Editing a nanobody against a bacterial RelE/ParE family toxin

The target is a type II toxin-antitoxin system toxin of the RelE/ParE family, and the binder is a nanobody. Every structure here is computed, and every binding outcome is inferred from those structures without any measurement.

Target sequence: MVFIESSRFSDRRRRYLDDDAFRSLQNLILMHPEQGRLIRGGRGLRKIRFAPSGRGKSGAFRVIYYLAVGESIIYLLDLYSKSDKDDLTPDEIKALAALIKP

Starting nanobody: QVQLVESGGGSAQPGGSLRLSCAVSGSVSNFDFMGWFRQAPGKQRELVARIIVRNGRTNYADSVKGRFTISRDNGWNTVYLQSNSLKPEDSAVYYCNVIRINRITLKKDYYWGQGTQVTVSS

Predicted complex (target, then binder):
């Protein structure tokens, strides 16, 4: 499996996660790639919760990804803080899905 | 500009071997995937073998697992396909391929060689 980051994911990752936290996220997803919840209307997009370092919930994030099993690729599409944003809008979900299946 | 030149195709007997080579040149250094596809007459082009450039891992079509081995040189200037235990079903035009993924759109840009014919006697 290989991770391919969208530019949006990369920009946010560099702001919010150090290298060790990002490595922990990658290991979490690799442990069970199907574990992320399928997003309604997301055409296979998945959402997983990630809390770096195990300290409280103030740093909790949602990671939006797509598991391309036939290609052995995990596309990392978006990252957002749970404290700042509860959920993606239908239009945001549609836009992210269009990156994978236009 | 990316240029791909295949060599090493030809005729083989069933059970024989061929080693395909692909010279890769151009101004682009960030390929995501390198590999080989093949196309038999009347069939769709299909993946044979792929290397993931970032981590060196490989993937194979089920039809070639255990018989074909993809490899590369240290500089990623040449990609090889060692094709052992050849079968008549392996007869096809073999294409070297590199893929770059646009990080904004996530579209795959495919780059192809001109192809090299592999013919295995029936």
């Amino acid at each position: 499996m290989v991770f391919i980051e969208s530019s949006r994911f990369s920009d946010r990752r560099r702001r919010y996660l150090d290298d060790d936290a990002f490595r922990s996220l990658q290991n979490l997803i690799l442990m069970h790639p199907e574990q992320g919840r399928l997003i309604r209307g997301g055409r296979g997009l998945r959402k997983i919760r990630f809390a770096p370092s195990g300290r409280g919930k103030s740093g909790a994030f949602r990671v939006i990804y797509y598991l391309a099993v036939g290609e052995s690729i995990i596309y990392l599409l978006d990252l957002y803080s749970k404290s700042d944003k509860d959920d993606l809008t239908p239009d945001e979900i549609k836009a992210l899905a269009a990156l994978i299946k236009p | 500009q990316v240029q791909l030149v295949e060599s090493g195709g030809g005729s083989a007997q069933p059970g024989g071997s061929l080693r395909l080579s692909c010279a890769v040149s151009g101004s682009v250094s960030n390929f995501d995937f390198m590999g080989w596809f093949r196309q038999a007459p009347g069939k769709q082009r299909e993946l044979v073998a792929r290397i993931i450039v970032r981590n060196g891992r490989t993937n194979y079509a089920d039809s070639v697992k255990g018989r074909f081995t993809i490899s590369r040189d240290n500089g990623w200037n040449t990609v090889y396909l060692q094709s052992n235990s050849l079968k008549p079903e392996d007869s096809a035009v073999y294409y070297c391929n590199v893929i770059r993924i646009n990080r904004i759109t996530l579209k795959k840009d495919y780059y192809w060689g001109q192809g090299t014919q592999v013919t295995v006697s029936s």

Numbering is sequential along each chain, with no antibody scheme applied. The starting design, the first baseline, sits across the target's N-terminal strand and nearby residues. From CDR1, Phe33 rests against target Val2 and Ile73. From CDR2, Ile52 also meets Val2, and Arg50 hydrogen-bonds to the backbone of target Glu71. In CDR3, Ile101 and Arg103 lie against target Ile4, and Arg103 also contacts target Ser7, sharing a backbone-to-backbone hydrogen bond with it. Binder Leu106 nestles among target Ser6, Tyr75 and Leu99, and binder Lys108 forms a salt bridge with Glu71.

Candidate 1. With F33M/R50Y, the binder is predicted to hold the target far more loosely. Tyr50 keeps the hydrogen bond to the backbone of target Glu71, but Met33 loses the contacts that Phe33 makes with target Val2 and Ile73. A flat ring may cover these branched strand residues better than a flexible chain does, though losing the arginine could also matter.

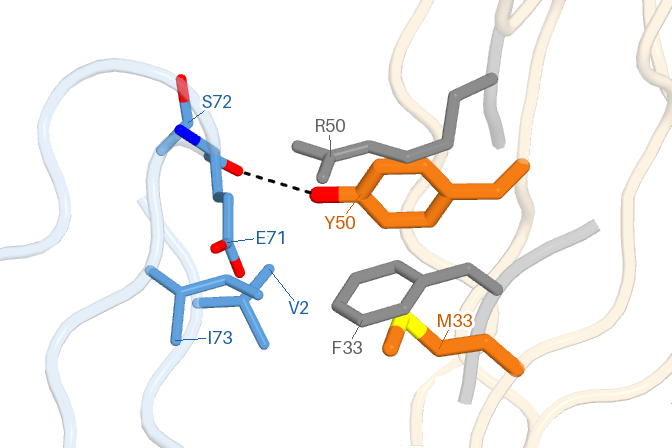
F33M/R50Y near target Val2, Glu71, Ser72 and Ile73, with old side chains in gray, new ones in orange and target residues in blue. Only one of the repeated predictions is pictured each time, with dashes for its possible hydrogen bonds; the text goes by what most predictions agree on, which may be fewer bonds.

Candidate 2. R103Y is computed to be strongly unfavorable for binding. Arg103 lies against target Ile4 and Ser7, whereas the tyrosine variant cannot be placed reliably on the target. A rigid ring may be hard to accommodate beside the backbone hydrogen bond to Ser7.

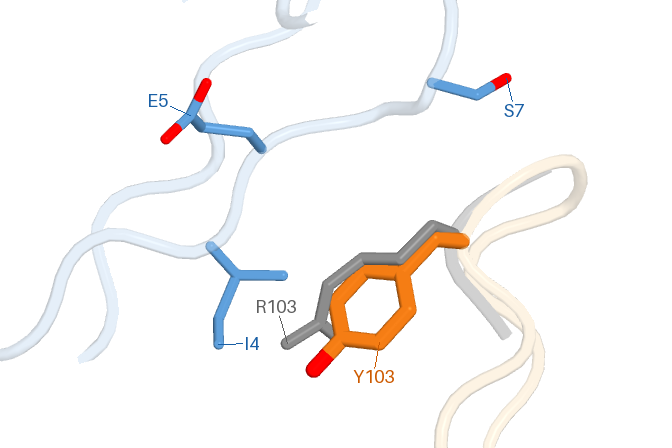
R103Y with target Ile4, Glu5 and Ser7.

Candidate 3. Applied to the baseline, V53I favors predicted binding. Neither valine nor the slightly larger isoleucine at this CDR2 position touches the target consistently, so contacts do not explain the gain. The edit is carried forward.

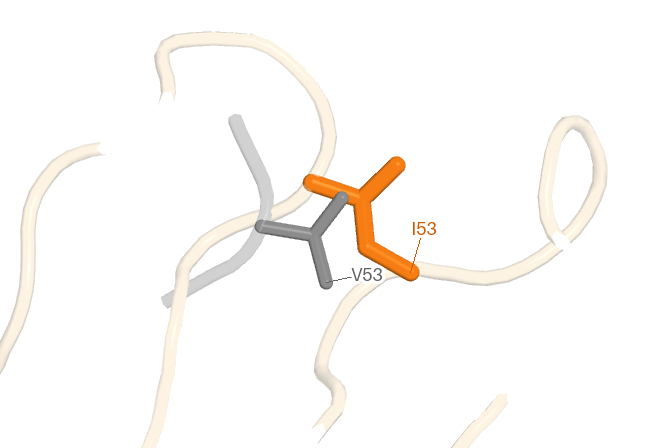
V53I, with no target residue near enough to be drawn.

Candidate 4. For I52T/N59M, the modelled consequence for complex formation is a gain. In CDR2, the smaller Thr52 still meets target Val2, and Met59 reaches target Glu71, which Asn59 did not engage. Binder Phe33 loses its Val2 contact. Methionine's longer, nonpolar chain plausibly suits the carbon stem of the glutamate, but the credit cannot be divided between the edits. Both join the baseline.

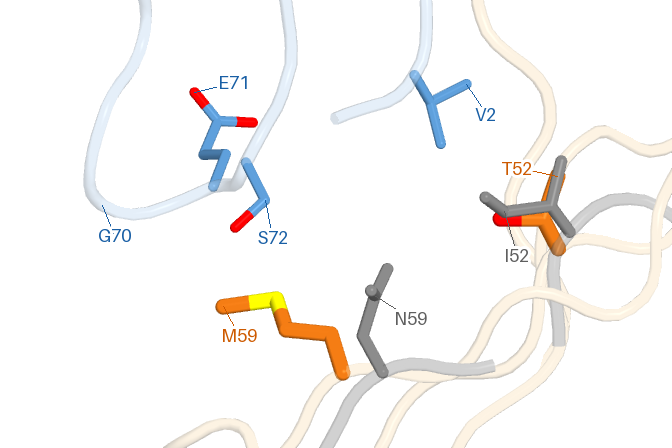
I52T/N59M with target Val2, Gly70, Glu71 and Ser72.

Candidate 5. With T105K/L106S, predicted binding deteriorates sharply relative to the baseline. In CDR3, Thr105 only grazes target Leu99, while Leu106 sits among target Ser6, Tyr75 and Leu99. The variant has no dependable docked arrangement. A small, polar serine would probably leave that largely hydrophobic patch uncovered, although the added lysine may share the blame.

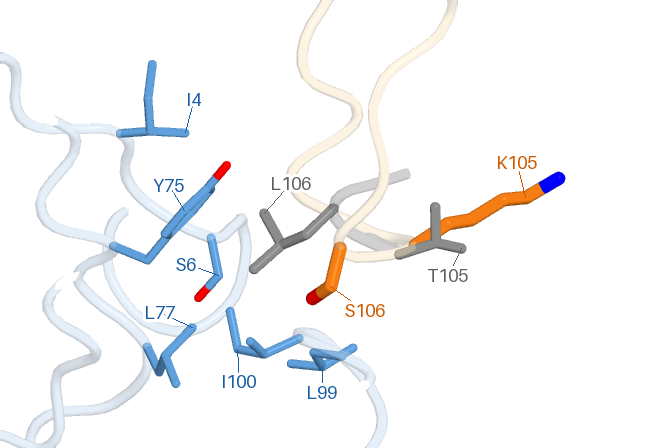
T105K/L106S superposed on the baseline pose, with target Ser6, Tyr75, Leu77, Leu99 and Ile100.

Candidate 6. F33E/R103V is expected to make the binder grip the target much more loosely. Baseline Phe33 contacts target Ile73 and Arg103 contacts target Ile4 and Ser7, but the variant's placement is too uncertain to assign contacts. A carboxylate is a poor partner for isoleucine, and a beta-branched valine might strain the backbone at 103. Either could be responsible.

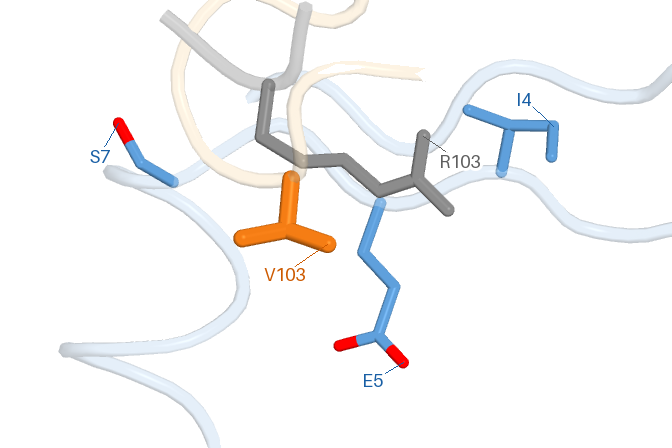
R103V from the F33E/R103V variant, superposed on the baseline pose beside target Ile4, Glu5 and Ser7.

Candidate 7. N30S/T52I is predicted to be unfavorable. CDR1 position 30 stays clear of the target with either residue. The restored Ile52 touches target Val2 as threonine does, and binder Phe33 regains Val2, but binder Arg50 loses its hydrogen bond to the target Glu71 backbone. Together with candidate 4, this hints that threonine fits better here, though neither comparison isolates it.

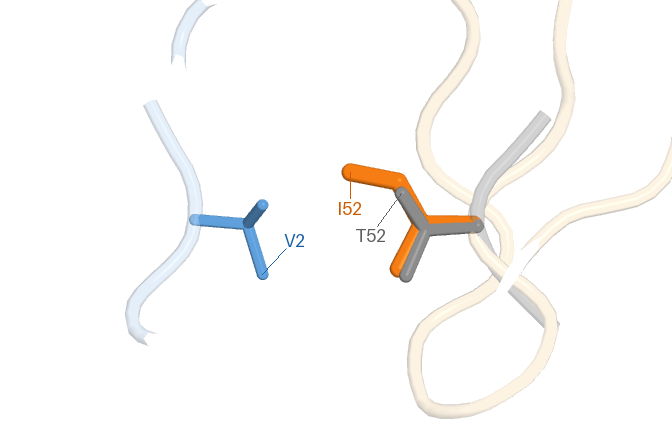
T52I beside target Val2.

Candidate 8. On the baseline, I104V/Y110E is roughly neutral for computed binding. Val104 brushes target Ser7 and Leu99 just as Ile104 does, and position 110 makes no lasting contact either way. Elsewhere, binder Phe33 picks up target Val2 and binder Met59 picks up target Ser72, while binder Lys108 loses a hydrogen bond to target Tyr75. Both edited CDR3 positions appear peripheral, and the baseline stays as it is.

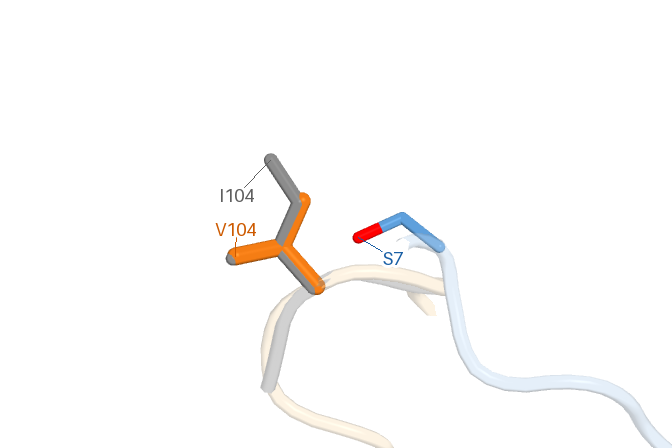
I104V beside target Ser7.

Candidate 9. The predicted effect of I101L on complex formation is a large loss. Leucine contacts target Ile4 just as isoleucine does, so the contacts leave the drop unexplained. The two are isomers, which suggests that the position of the branch matters, either for the fit against the target strand or for the shape of CDR3.

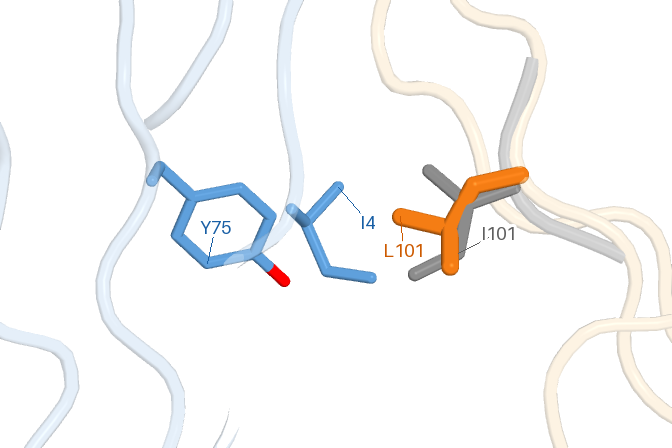
I101L with target Ile4 and Tyr75.

Candidate 10. Under L106K, modelled binding deteriorates severely. Leu106 contacts target Ser6, Tyr75 and Leu99, and with lysine the binder finds no convincing position on the target. This edit isolates position 106. Burying a charge against an aromatic ring and a leucine is a likely cost.

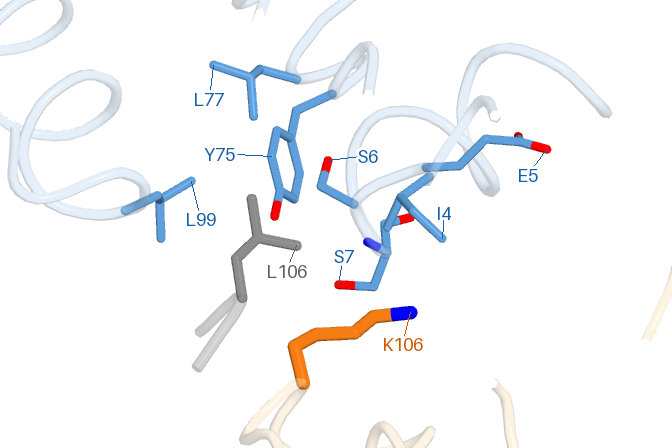
L106K superposed on the baseline pose, with target Ile4, Ser6, Tyr75, Leu77 and Leu99.

Candidate 11. With R103G, the binder is predicted to hold the target about as tightly as the baseline does. Glycine gives up the arginine's packing against target Ile4 and Ser7 but keeps the backbone-to-backbone hydrogen bond, and its backbone also bonds to Ser7 in another way. Binder Asp32 and Phe33 now meet Ile4, and binder Arg57 meets target Val2. The main chain may therefore matter more than the side chain at 103, with neighbors making up the lost packing. The baseline keeps arginine.

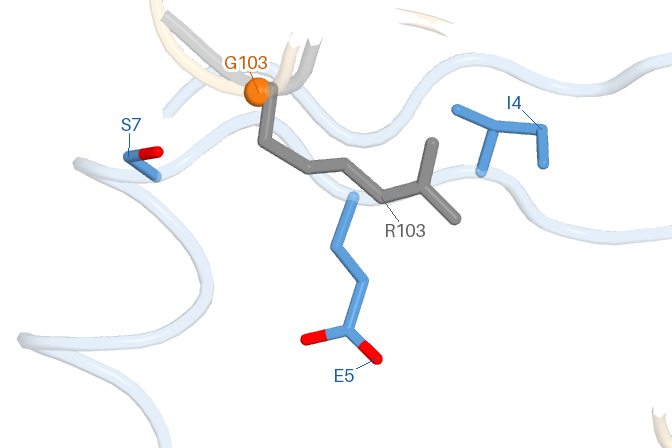
R103G with target Ile4, Glu5 and Ser7.

Candidate 12. F33Y/R50W is strongly unfavorable in the prediction. Baseline Phe33 touches target Ile73 and Arg50 bonds to the target Glu71 backbone, but no trustworthy complex emerges for the variant. Both edits add bulk, and tryptophan removes a positive charge near the glutamate. Crowding or the lost charge might account for the result.

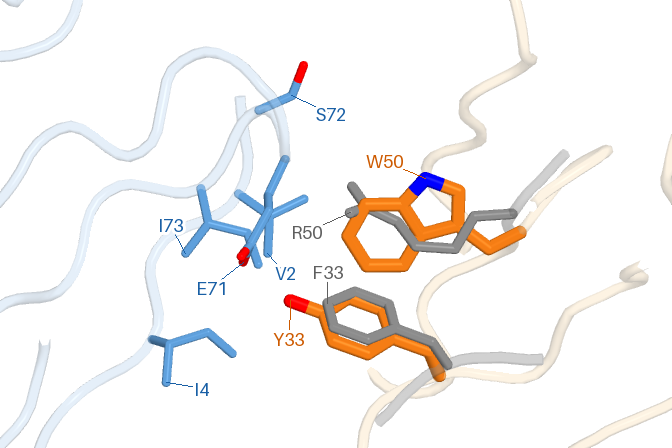
F33Y/R50W with target Val2, Ile4, Glu71, Ser72 and Ile73.

Candidate 13. Added to the baseline, R57M/I99M favors computed binding. In CDR2, Arg57 only skims target Met1, whereas Met57 settles against it, a natural pairing of two flexible, nonpolar chains. Binder position 99 in CDR3 has no persistent target contact before or after. Binder Phe33 regains target Val2 and binder Ile101 gains target Tyr75, while Lys108 loses its hydrogen bond to that tyrosine. Met57 is the more direct explanation, but an indirect effect of Met99 remains possible. Both edits are carried forward.

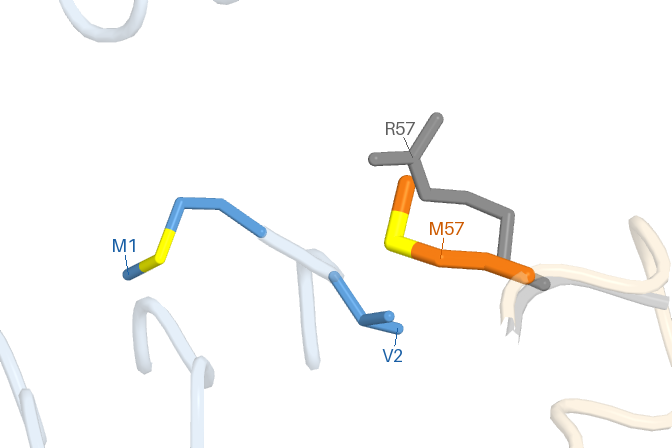
R57M with target Met1 and Val2.

Candidate 14. R103Y, now on the updated baseline, brings a large predicted loss in complex formation. This time the variant can be placed. Tyr103 keeps target Ile4 and the backbone hydrogen bond to target Ser7 but no longer packs against Ser7, and binder Ile101 loses target Tyr75. Since glycine is tolerated on an earlier baseline, the ring probably disturbs the local fit, which would matter more than the arginine's absence.

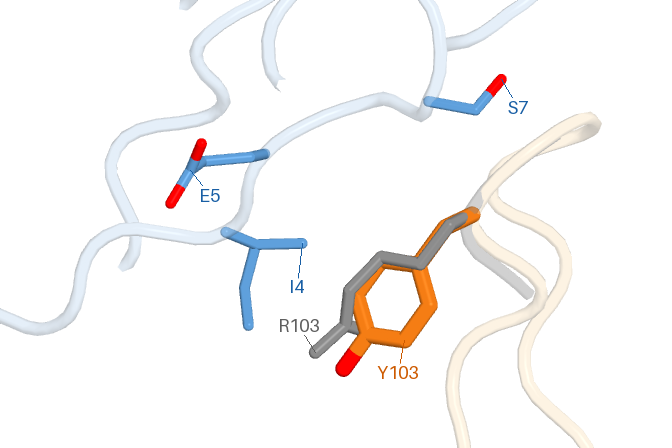
R103Y with target Ile4, Glu5 and Ser7.

Candidate 15. For F33I/M57R, expected binding falls steeply relative to the baseline. Ile33 loses target Val2 and hardly reaches target Ile73, and Arg57 returns to a glancing contact with target Met1. Binder Arg50 gains a hydrogen bond to the backbone of target Ser72, and binder Met59 shifts from Glu71 to Ser72. Binder Ile101 loses target Tyr75, and Arg103 loses target Ile4. Thinner hydrophobic packing at both edited sites seems to unsettle the wider interface.

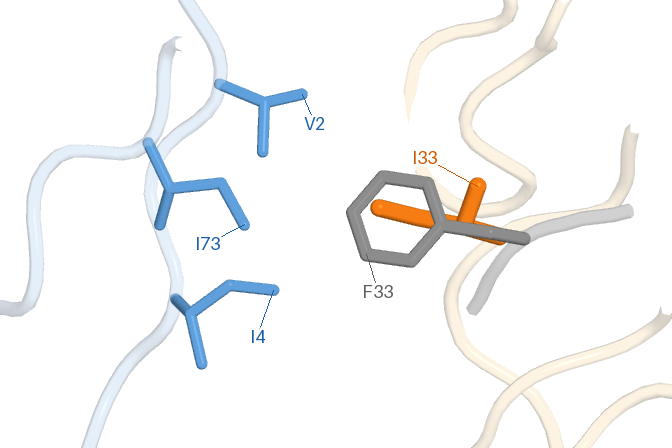
F33I with target Val2, Ile4 and Ile73.

Candidate 16. With D32E/L106F, the binder is modelled as binding far more loosely. In CDR1, Glu32 presses against target Ile4, which Asp32 only grazes. Phe106 keeps the leucine's partners and adds target Glu5, Leu77 and Ile100, while binder Ile101 loses target Tyr75. The broader contact brings no predicted benefit. The ring may overfill its site, or the glutamate may sit poorly against Ile4.

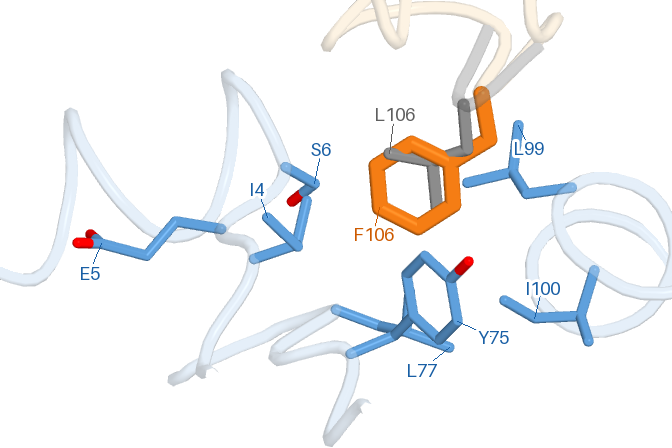
L106F with target Ile4, Glu5, Ser6, Tyr75, Leu77, Leu99 and Ile100.

The best design overall is candidate 13, which carries I52T/V53I/R57M/N59M/I99M. Its interface is modelled with confidence, and its predicted binding is far better than that of the start.

Final nanobody: QVQLVESGGGSAQPGGSLRLSCAVSGSVSNFDFMGWFRQAPGKQRELVARITIRNGMTMYADSVKGRFTISRDNGWNTVYLQSNSLKPEDSAVYYCNVMRINRITLKKDYYWGQGTQVTVSS

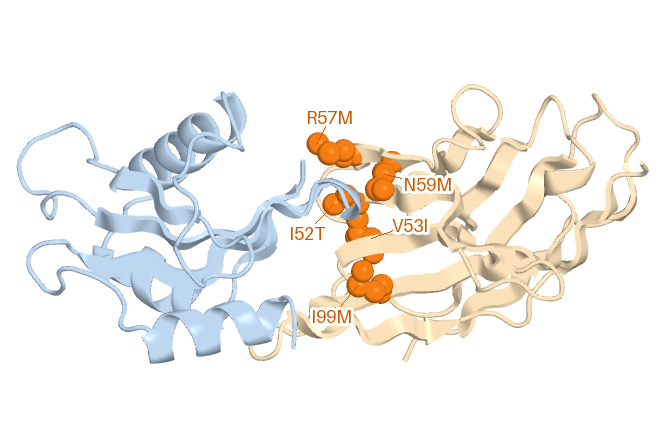
The final complex, with the target in pale blue, the binder in pale orange and the side chains that differ from the start as orange spheres.

The predictions favor a binder that covers this target's hydrophobic strand residues with closely fitted side chains. Binder Ile101 suits target Ile4 and Tyr75, and even leucine is a poor substitute. Binder Leu106 suits the patch formed by target Ser6, Tyr75 and Leu99. Lysine is disfavored there, as are the paired edits containing serine or phenylalanine. Binder Phe33 covers target Val2 and Ile73, and every variant replacing it fares much worse, though always alongside a second edit.

Among polar contacts, the favored design keeps the backbone bond from binder position 103 to target Ser7, with arginine or glycine tolerated and tyrosine to be avoided. Binder Arg50 and Lys108 engage target Glu71. The predicted gains come with CDR2 edits: Thr52 by target Val2, Met57 against target Met1, Met59 along target Glu71, and Ile53 away from the surface, although only Ile53 is tested alone. Overall, the predictions favor adding nonpolar contact at this edge, while avoiding new charge or bulk on the central hydrophobic patch.